# Antibody variants against ribosomal protein uL23

The target is large ribosomal subunit protein uL23 from Euryarchaeota: MILKYPYATEKASMIVERDGQLQFIVDRKASKGQIKVAIEKMFDQPVTRVRTLMNNRGEKKAMVSFSNPKAAEEILSRLGIM

The starting antibody Fv, with VH and VL each numbered sequentially, is: VH: QVQLQESGPGLVKPSETLSLTCTVSGFDFYYQSYHWVRQAPGKGLEWLGVIYYKGNTEYNTPFTSRLTISVDTSKNQFSLKLSSVTAADTAVYYCARGRFSTLHHWGQGTLVTVSS VL: EIVLTQSPDFQSVTPKEKVTITCRASQSVYYDLHWYQQKPDQSPKLLIKHASWLASGIPSRFSGSGSGTDFTLTINSLEAEDAATYYCQQYLNHRLTFGQGTKLEIK

The two are predicted to dock like this:
Amino acid sequence: MILKYPYATEKASMIVERDGQLQFIVDRKASKGQIKVAIEKMFDQPVTRVRTLMNNRGEKKAMVSFSNPKAAEEILSRLGIM
Amino acid sequence: QVQLQESGPGLVKPSETLSLTCTVSGFDFYYQSYHWVRQAPGKGLEWLGVIYYKGNTEYNTPFTSRLTISVDTSKNQFSLKLSSVTAADTAVYYCARGRFSTLHHWGQGTLVTVSS
Amino acid sequence: EIVLTQSPDFQSVTPKEKVTITCRASQSVYYDLHWYQQKPDQSPKLLIKHASWLASGIPSRFSGSGSGTDFTLTINSLEAEDAATYYCQQYLNHRLTFGQGTKLEIK
Repeated sequence: MILKYPYATEKASMIVERDGQLQFIVDRKASKGQIKVAIEKMFDQPVTRVRTLMNNRGEKKAMVSFSNPKAAEEILSRLGIM
Repeated sequence: QVQLQESGPGLVKPSETLSLTCTVSGFDFYYQSYHWVRQAPGKGLEWLGVIYYKGNTEYNTPFTSRLTISVDTSKNQFSLKLSSVTAADTAVYYCARGRFSTLHHWGQGTLVTVSS
Repeated sequence: EIVLTQSPDFQSVTPKEKVTITCRASQSVYYDLHWYQQKPDQSPKLLIKHASWLASGIPSRFSGSGSGTDFTLTINSLEAEDAATYYCQQYLNHRLTFGQGTKLEIK
């Protein structure tokens, strides 16, 4: 499964709201292209950019930008995180 | 294939509570939203509110004091209660399932008439 | 509350003609403007999402454009089955609103 769970600390949620990027923990082996397709399928929102990094616990974190700058905030609200 | 079906009484007396249930085939709480929308005869669509998978709700401003939306996952159902109804609440009531900001799947609608 | 105003309210049209319907938002909705078709005695059906993205199964004669506050739905060559009422919709700031509707009838 490519998408594991939203990255949702209180500080991260505030930064996501300000910067318009959705943060997600994803499969370590997932490519940026696979992450884009999975996010678009799950949330039905066009993705303009995916960035990835490995965190201190060895998990891959994706930072996802959308054509709608409000999409990340609305997704988190629907998930009950904000 | 997702299917939604509204059910409930077609006639409600003024001042009473309008109560409807939507049964959803393939009910999935995660990443879906469950909405109620109504349409008065000859009028446009009016959004009433939504319930999300964690049970949080959003209600359209005119209805915040009268509307309750709830969900029963064991029955694959979500429900509408609208208290203190008047003739102005006569409408076709639709349930719908949304993904993010769009309403992808709609029930067939059920007419509710408020009359003595 | 974001108010969506459609124009025209009503249009009588001839098959094969190009039809244009507009939706204006009282404040920017970015690209999050969606269109629905409602045929007589039927439920609404999602037609276009995010201003210009055709929903699954929608014929290519339908198209949408715009961003911010001004949006357009176009039917490039009208079919008789396209006689319906069309609604624009947005869902920002925790409140979902529809436009008042545009009714198309066949001459």

Every structure and every judgement of binding below comes from computational prediction rather than measurement.

## The loops around target P69, L79 and D44

The first mutant combines VH N56S with VL Y30M. VH N56 only grazes target S77 and G80, while VL Y30 rests against target P69. The modelled interaction gets weaker, and the starting design remains the incumbent, the best design so far. No reliable pose emerges. A flat ring may suit proline better than a flexible methionine does, but the two mutations cannot be separated.

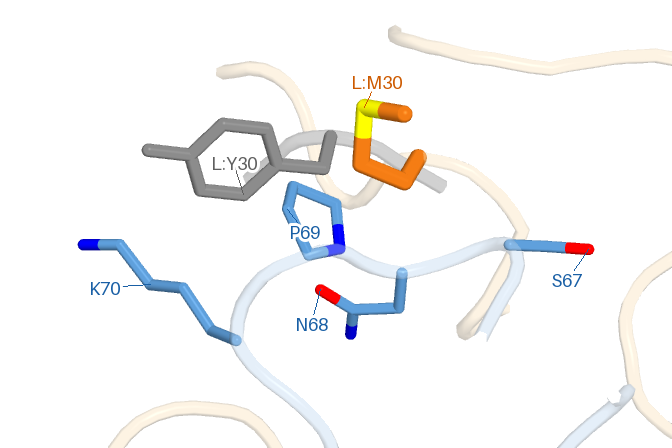
VL Y30M is shown with the old side chain in gray, the new one in orange, and target S67, N68, P69 and K70 in blue. Only one of the repeated predictions is pictured each time, with dashes for its possible hydrogen bonds; only those that persist from model to model count as bonds in the text.

In VH Y31P/K54Y/F100L with VL N93R, two contacting rings are replaced. VH Y31 lies against target M42, F43 and L79, and VH F100 meets target R78 through packing and a backbone hydrogen bond. VH K54 brushes target L79 and G80, and VL N93 brushes target E74. The result is a weaker modelled interaction with an uncertain pose. Lost aromatic packing is a plausible cause, and proline may also distort CDR-H1.

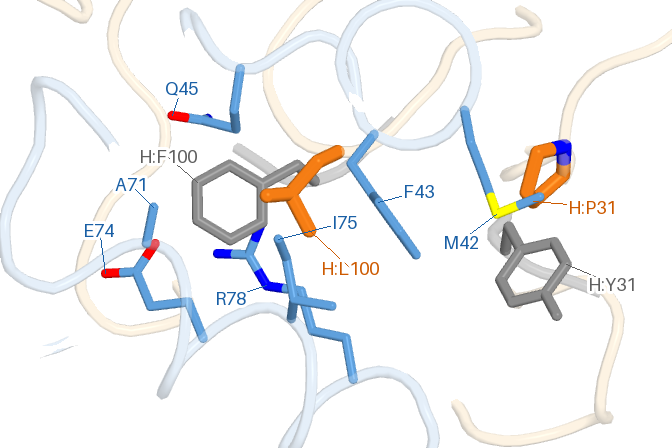
VH Y31P/F100L is shown with target M42, F43, I75 and R78 among its neighbours.

Next comes VH G98S/R99K with VL D32N/W53Q. VH G98 has no lasting contact, whereas VH R99 hydrogen-bonds to the target K41 backbone and lies against target D44. VL D32 hydrogen-bonds to target N68, and VL W53 covers target P46. Here the modelled interaction becomes much weaker, and the antibody cannot be placed with confidence. Three contacting side chains change together, so the cost may be cumulative.

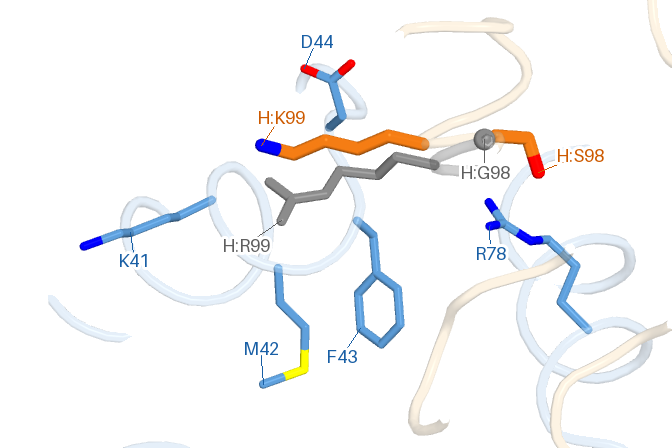
VH G98S/R99K is laid onto the earlier pose beside target K41, M42, F43, D44 and R78.

VH S101D with VL W53L alters a serine that skims target Q45 and R78, along with the tryptophan on target P46. The modelled interaction weakens, leaving no dependable pose. Leucine offers proline less surface than an indole does, which may contribute, as may the cost of removing water from the new aspartate.

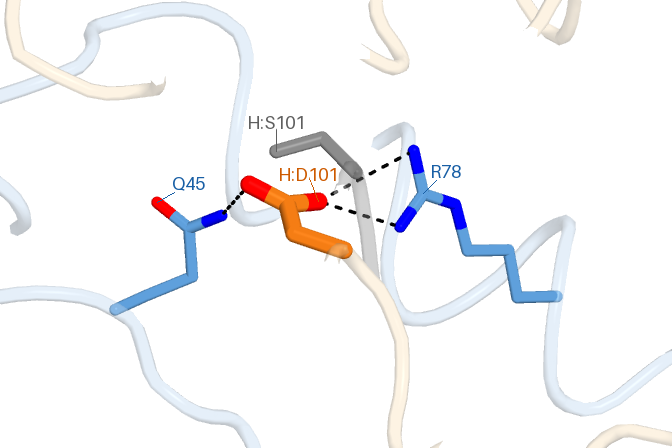
VH S101D appears beside target Q45 and R78.

Pairing VH Y52F with VL D32P changes a ring that leans on target R78 and the aspartate bonded to target N68. The modelled interaction is again weaker than the incumbent's, and its geometry is unresolved. Proline is the likelier cause, since it cannot reproduce the side-chain hydrogen bond and constrains the loop, whereas phenylalanine preserves the ring.

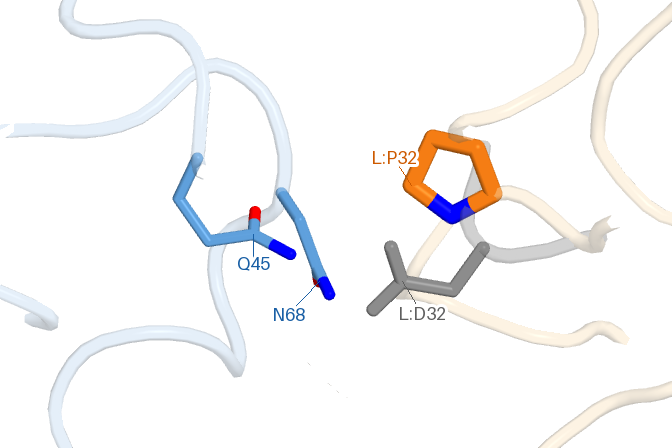
VL D32P is superposed on the earlier pose near target Q45 and N68.

## The VH loops between target K41 and R78

VH Y53I/G98D replaces a tyrosine that touches target L79 and hydrogen-bonds to its backbone, together with a glycine that has no steady partner. The modelled interaction gets stronger, and this mutant becomes the incumbent. VH D98 forms a salt bridge with target R78, VH I53 makes no persistent contact, and VL D32 loses its bond to target N68. The charge pair may outweigh these losses in this background, although neither mutation is tested alone.

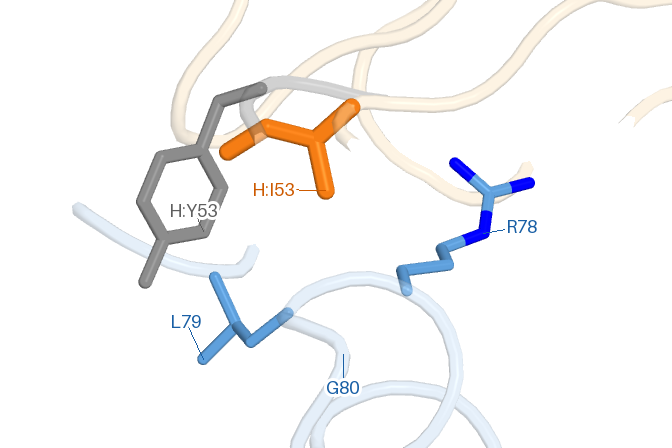
VH Y53I is drawn with target R78, L79 and G80.

On this background, VH R99Y with VL H94D exchanges the arginine at target K41 and D44 and a histidine that grazes target E74 and S77. A large weakening of the modelled interaction follows, with no trustworthy pose. Electrostatics could explain it, because a positive charge disappears beside target D44 while a negative one appears near target E74.

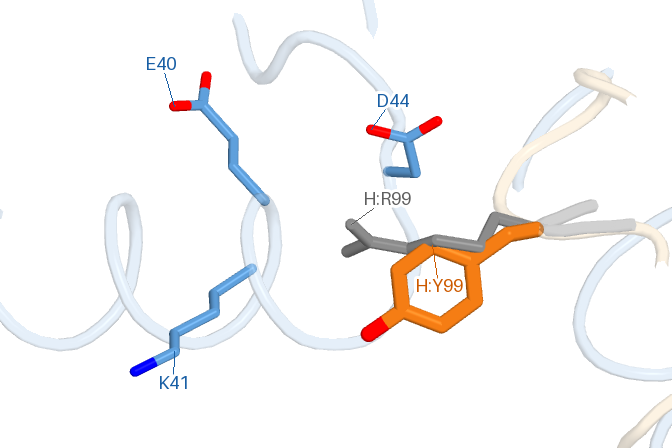
VH R99Y is laid onto the earlier pose beside target E40, K41 and D44.

Another mutant carries VH Y31G/I53Y/R99K and VL H94G. In the incumbent, VH Y31 touches target L79, VH I53 has no stable contact, VH R99 engages target K41 and D44, and VL H94 skims target E74 and S77. The modelled interaction is essentially unchanged, so the incumbent stays. VH K99 reproduces the arginine's contacts, suggesting that either cation serves. The VH G31 backbone bonds to target R78, the VH F100 backbone switches from target R78 to Q45, and VH T102 bonds to target D44. These rearrangements may offset the missing ring.

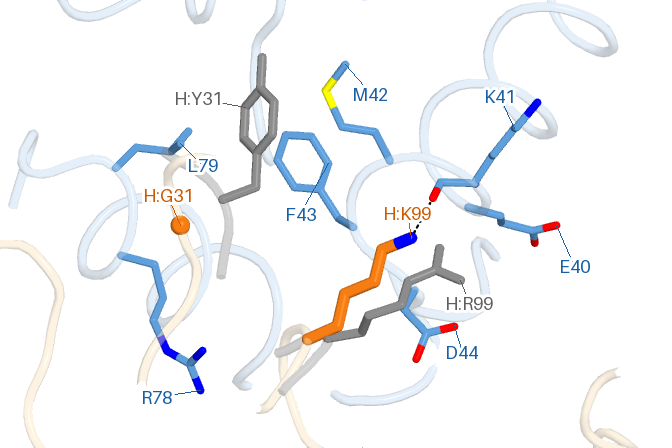
VH Y31G/R99K is shown with target residues including K41, D44, R78 and L79.

## CDR-H2 and the VL contact at target P46

VH I53G/K54N with VL W53T/H94G changes one substantial contact, that of VL W53 with target E40 and P46. VH I53 lacks a steady partner, VH K54 brushes target G80, and VL H94 brushes target E74 and S77. The modelled interaction comes out weaker. VL T53 makes no lasting contact, VL K49 stops packing against target D44, and VH G53 and N54 only skim the target around R78. There are gains, including hydrogen bonds from the VL G94 backbone to target E74 and from VH S101 to target D44 instead of Q45, but they apparently cannot replace the lost packing.

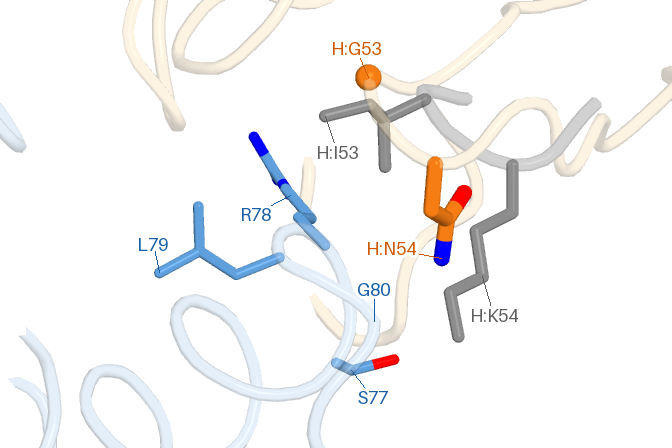
VH I53G/K54N appears alongside target S77, R78, L79 and G80.

VH I53V with VL W53L shortens the same non-contacting isoleucine and replaces the indole on target E40 and P46. This pair also weakens the modelled interaction. VH V53 still has no steady contact, VL L53 scarcely reaches target P46, and VL K49 again loses its packing on target D44. New hydrogen bonds join VH T102 to target D44 and the VL N93 backbone to target E74. With the VH mutation so modest, loss of the broad tryptophan surface is the more likely explanation.

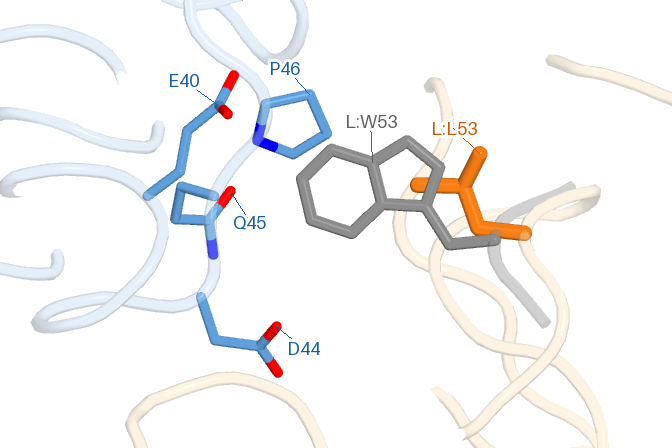
VL W53L is drawn against target E40, D44, Q45 and P46.

## CDR-H1 at target L79

VH Y31R/T102V substitutes the tyrosine on target L79 and a threonine in light contact with target D44. The modelled interaction weakens sharply, and no pose is well defined. Arginine probably fits poorly beside a hydrophobic patch and the positive target R78, while valine removes a hydroxyl able to bond to target D44.

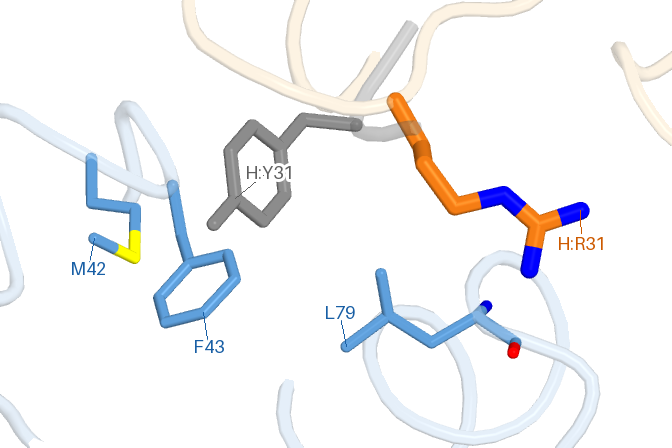
VH Y31R is superposed on the earlier pose near target M42, F43 and L79.

VH Y31F/S33G/R99K with VL Y31V revisits the VH tyrosine on target L79. VH S33 grazes target R78, VH R99 engages target K41 and D44, and VL Y31 lies on target S67. The modelled interaction strengthens, and all four mutations pass into the new incumbent. VH F31 packs against target R78 and bonds to it through its own backbone. VH K99 stays on target D44 without the K41 bond, VH G33 and VL V31 make only faint contacts, and VL D32 regains its bond to target N68. A better seating of CDR-H1 is plausible, but no single mutation can be credited.

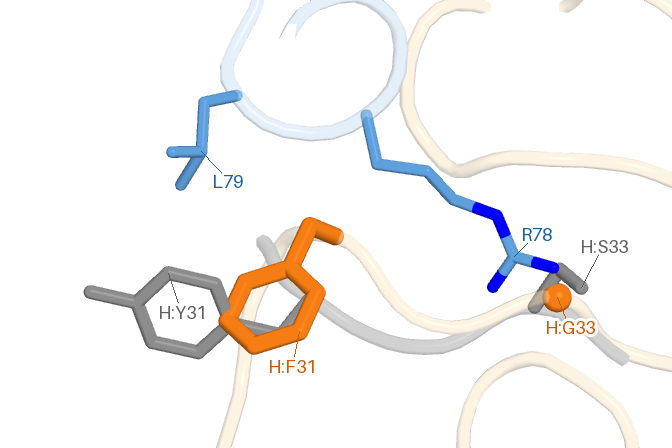
VH Y31F/S33G is shown by target R78 and L79, with the old binder laid onto the new pose.

## CDR-H3 and its neighbours

VH K99L with VL Y91M replaces the lysine against target D44 and a tyrosine that just reaches target R78. The modelled interaction gets weaker. Both new residues keep those contacts and VL H94 settles against target E74, but VL D32 loses its bond to target N68. Since leucine preserves the packing, the missing positive charge near target D44 may be part of the cost.

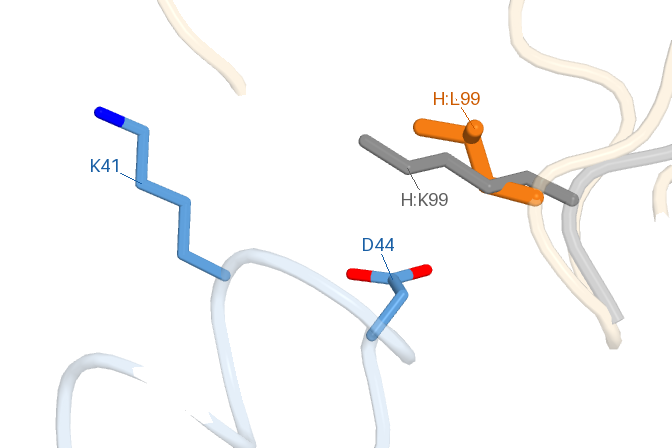
VH K99L appears next to target K41 and D44.

VH I53Y/D98G restores two starting residues, replacing an isoleucine without stable contacts and the aspartate paired with target R78. The modelled interaction grows stronger, making this mutant the incumbent. Neither restored residue contacts the target steadily. VH F31 instead gains packing on target F43 and I75 while losing its backbone bond, VH F100 gives up packing on target F43 and R78, and VH E58 approaches the like-charged target E74. Because the opposite exchange was favored earlier, the effect seems to depend on background, perhaps on how VH F31 fits the hydrophobic patch.

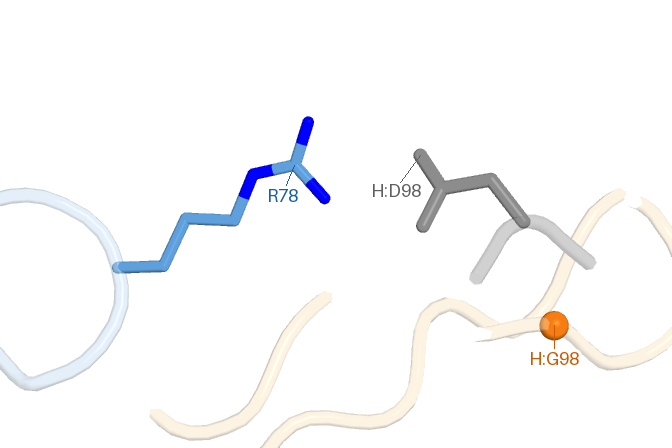
VH D98G is drawn with target R78.

VH F100Y with VL H50D changes two well-connected residues. VH F100 sits among target Q45, A71, E74 and I75, with its backbone bonded to target R78. VL H50 hydrogen-bonds to the backbone and side chain of target D44 and lies along target Q45 and P46. The modelled interaction is far weaker, with no credible pose, and the incumbent stands. The aspartate would probably repel target D44, and the added hydroxyl may be hard to bury near target A71 and I75.

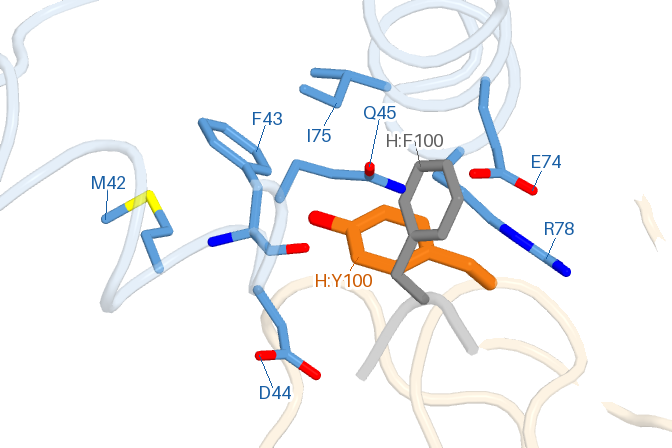
VH F100Y is shown among target residues including F43, Q45, E74, I75 and R78.

## The interface as a whole

The best design carries VH Y31F/S33G/R99K and VL Y31V. Its modelled interaction is much stronger than that of the starting design, and its interface is predicted with moderate confidence.

Its sequence is: VH: QVQLQESGPGLVKPSETLSLTCTVSGFDFYFQGYHWVRQAPGKGLEWLGVIYYKGNTEYNTPFTSRLTISVDTSKNQFSLKLSSVTAADTAVYYCARGKFSTLHHWGQGTLVTVSS VL: EIVLTQSPDFQSVTPKEKVTITCRASQSVYVDLHWYQQKPDQSPKLLIKHASWLASGIPSRFSGSGSGTDFTLTINSLEAEDAATYYCQQYLNHRLTFGQGTKLEIK

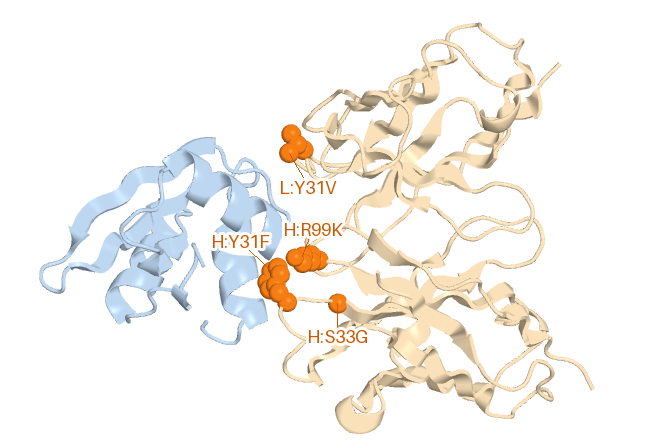
The whole complex shows the target in pale blue, the binder in pale orange, and the side chains that differ from the start as orange spheres.

The predictions favor aromatic packing on the target's helices, with phenylalanine at VH 31 against target F43, I75, R78 and L79, and at VH 100 against target A71, E74 and I75. VH Y30 and Y52 add rings at target L79 and R78. Broad rings also appear to suit the target's prolines, with VL W53 on P46 and VL Y30 on P69.

Around target D44, the models prefer cations and hydrogen-bond donors: lysine or arginine at VH 99, together with VH T102, VL K49 and VL H50. VL D32 supplies an acceptor for target Q45 and N68, whereas a salt bridge from VH 98 to target R78 is dispensable.

The predictions disfavor smaller side chains at VL 53, uncharged residues at VH 99, arginine or proline at VH 31, proline at VL 32, and new acids near target D44 or E74. Each preference remains an inference, because every mutant changes more than one position.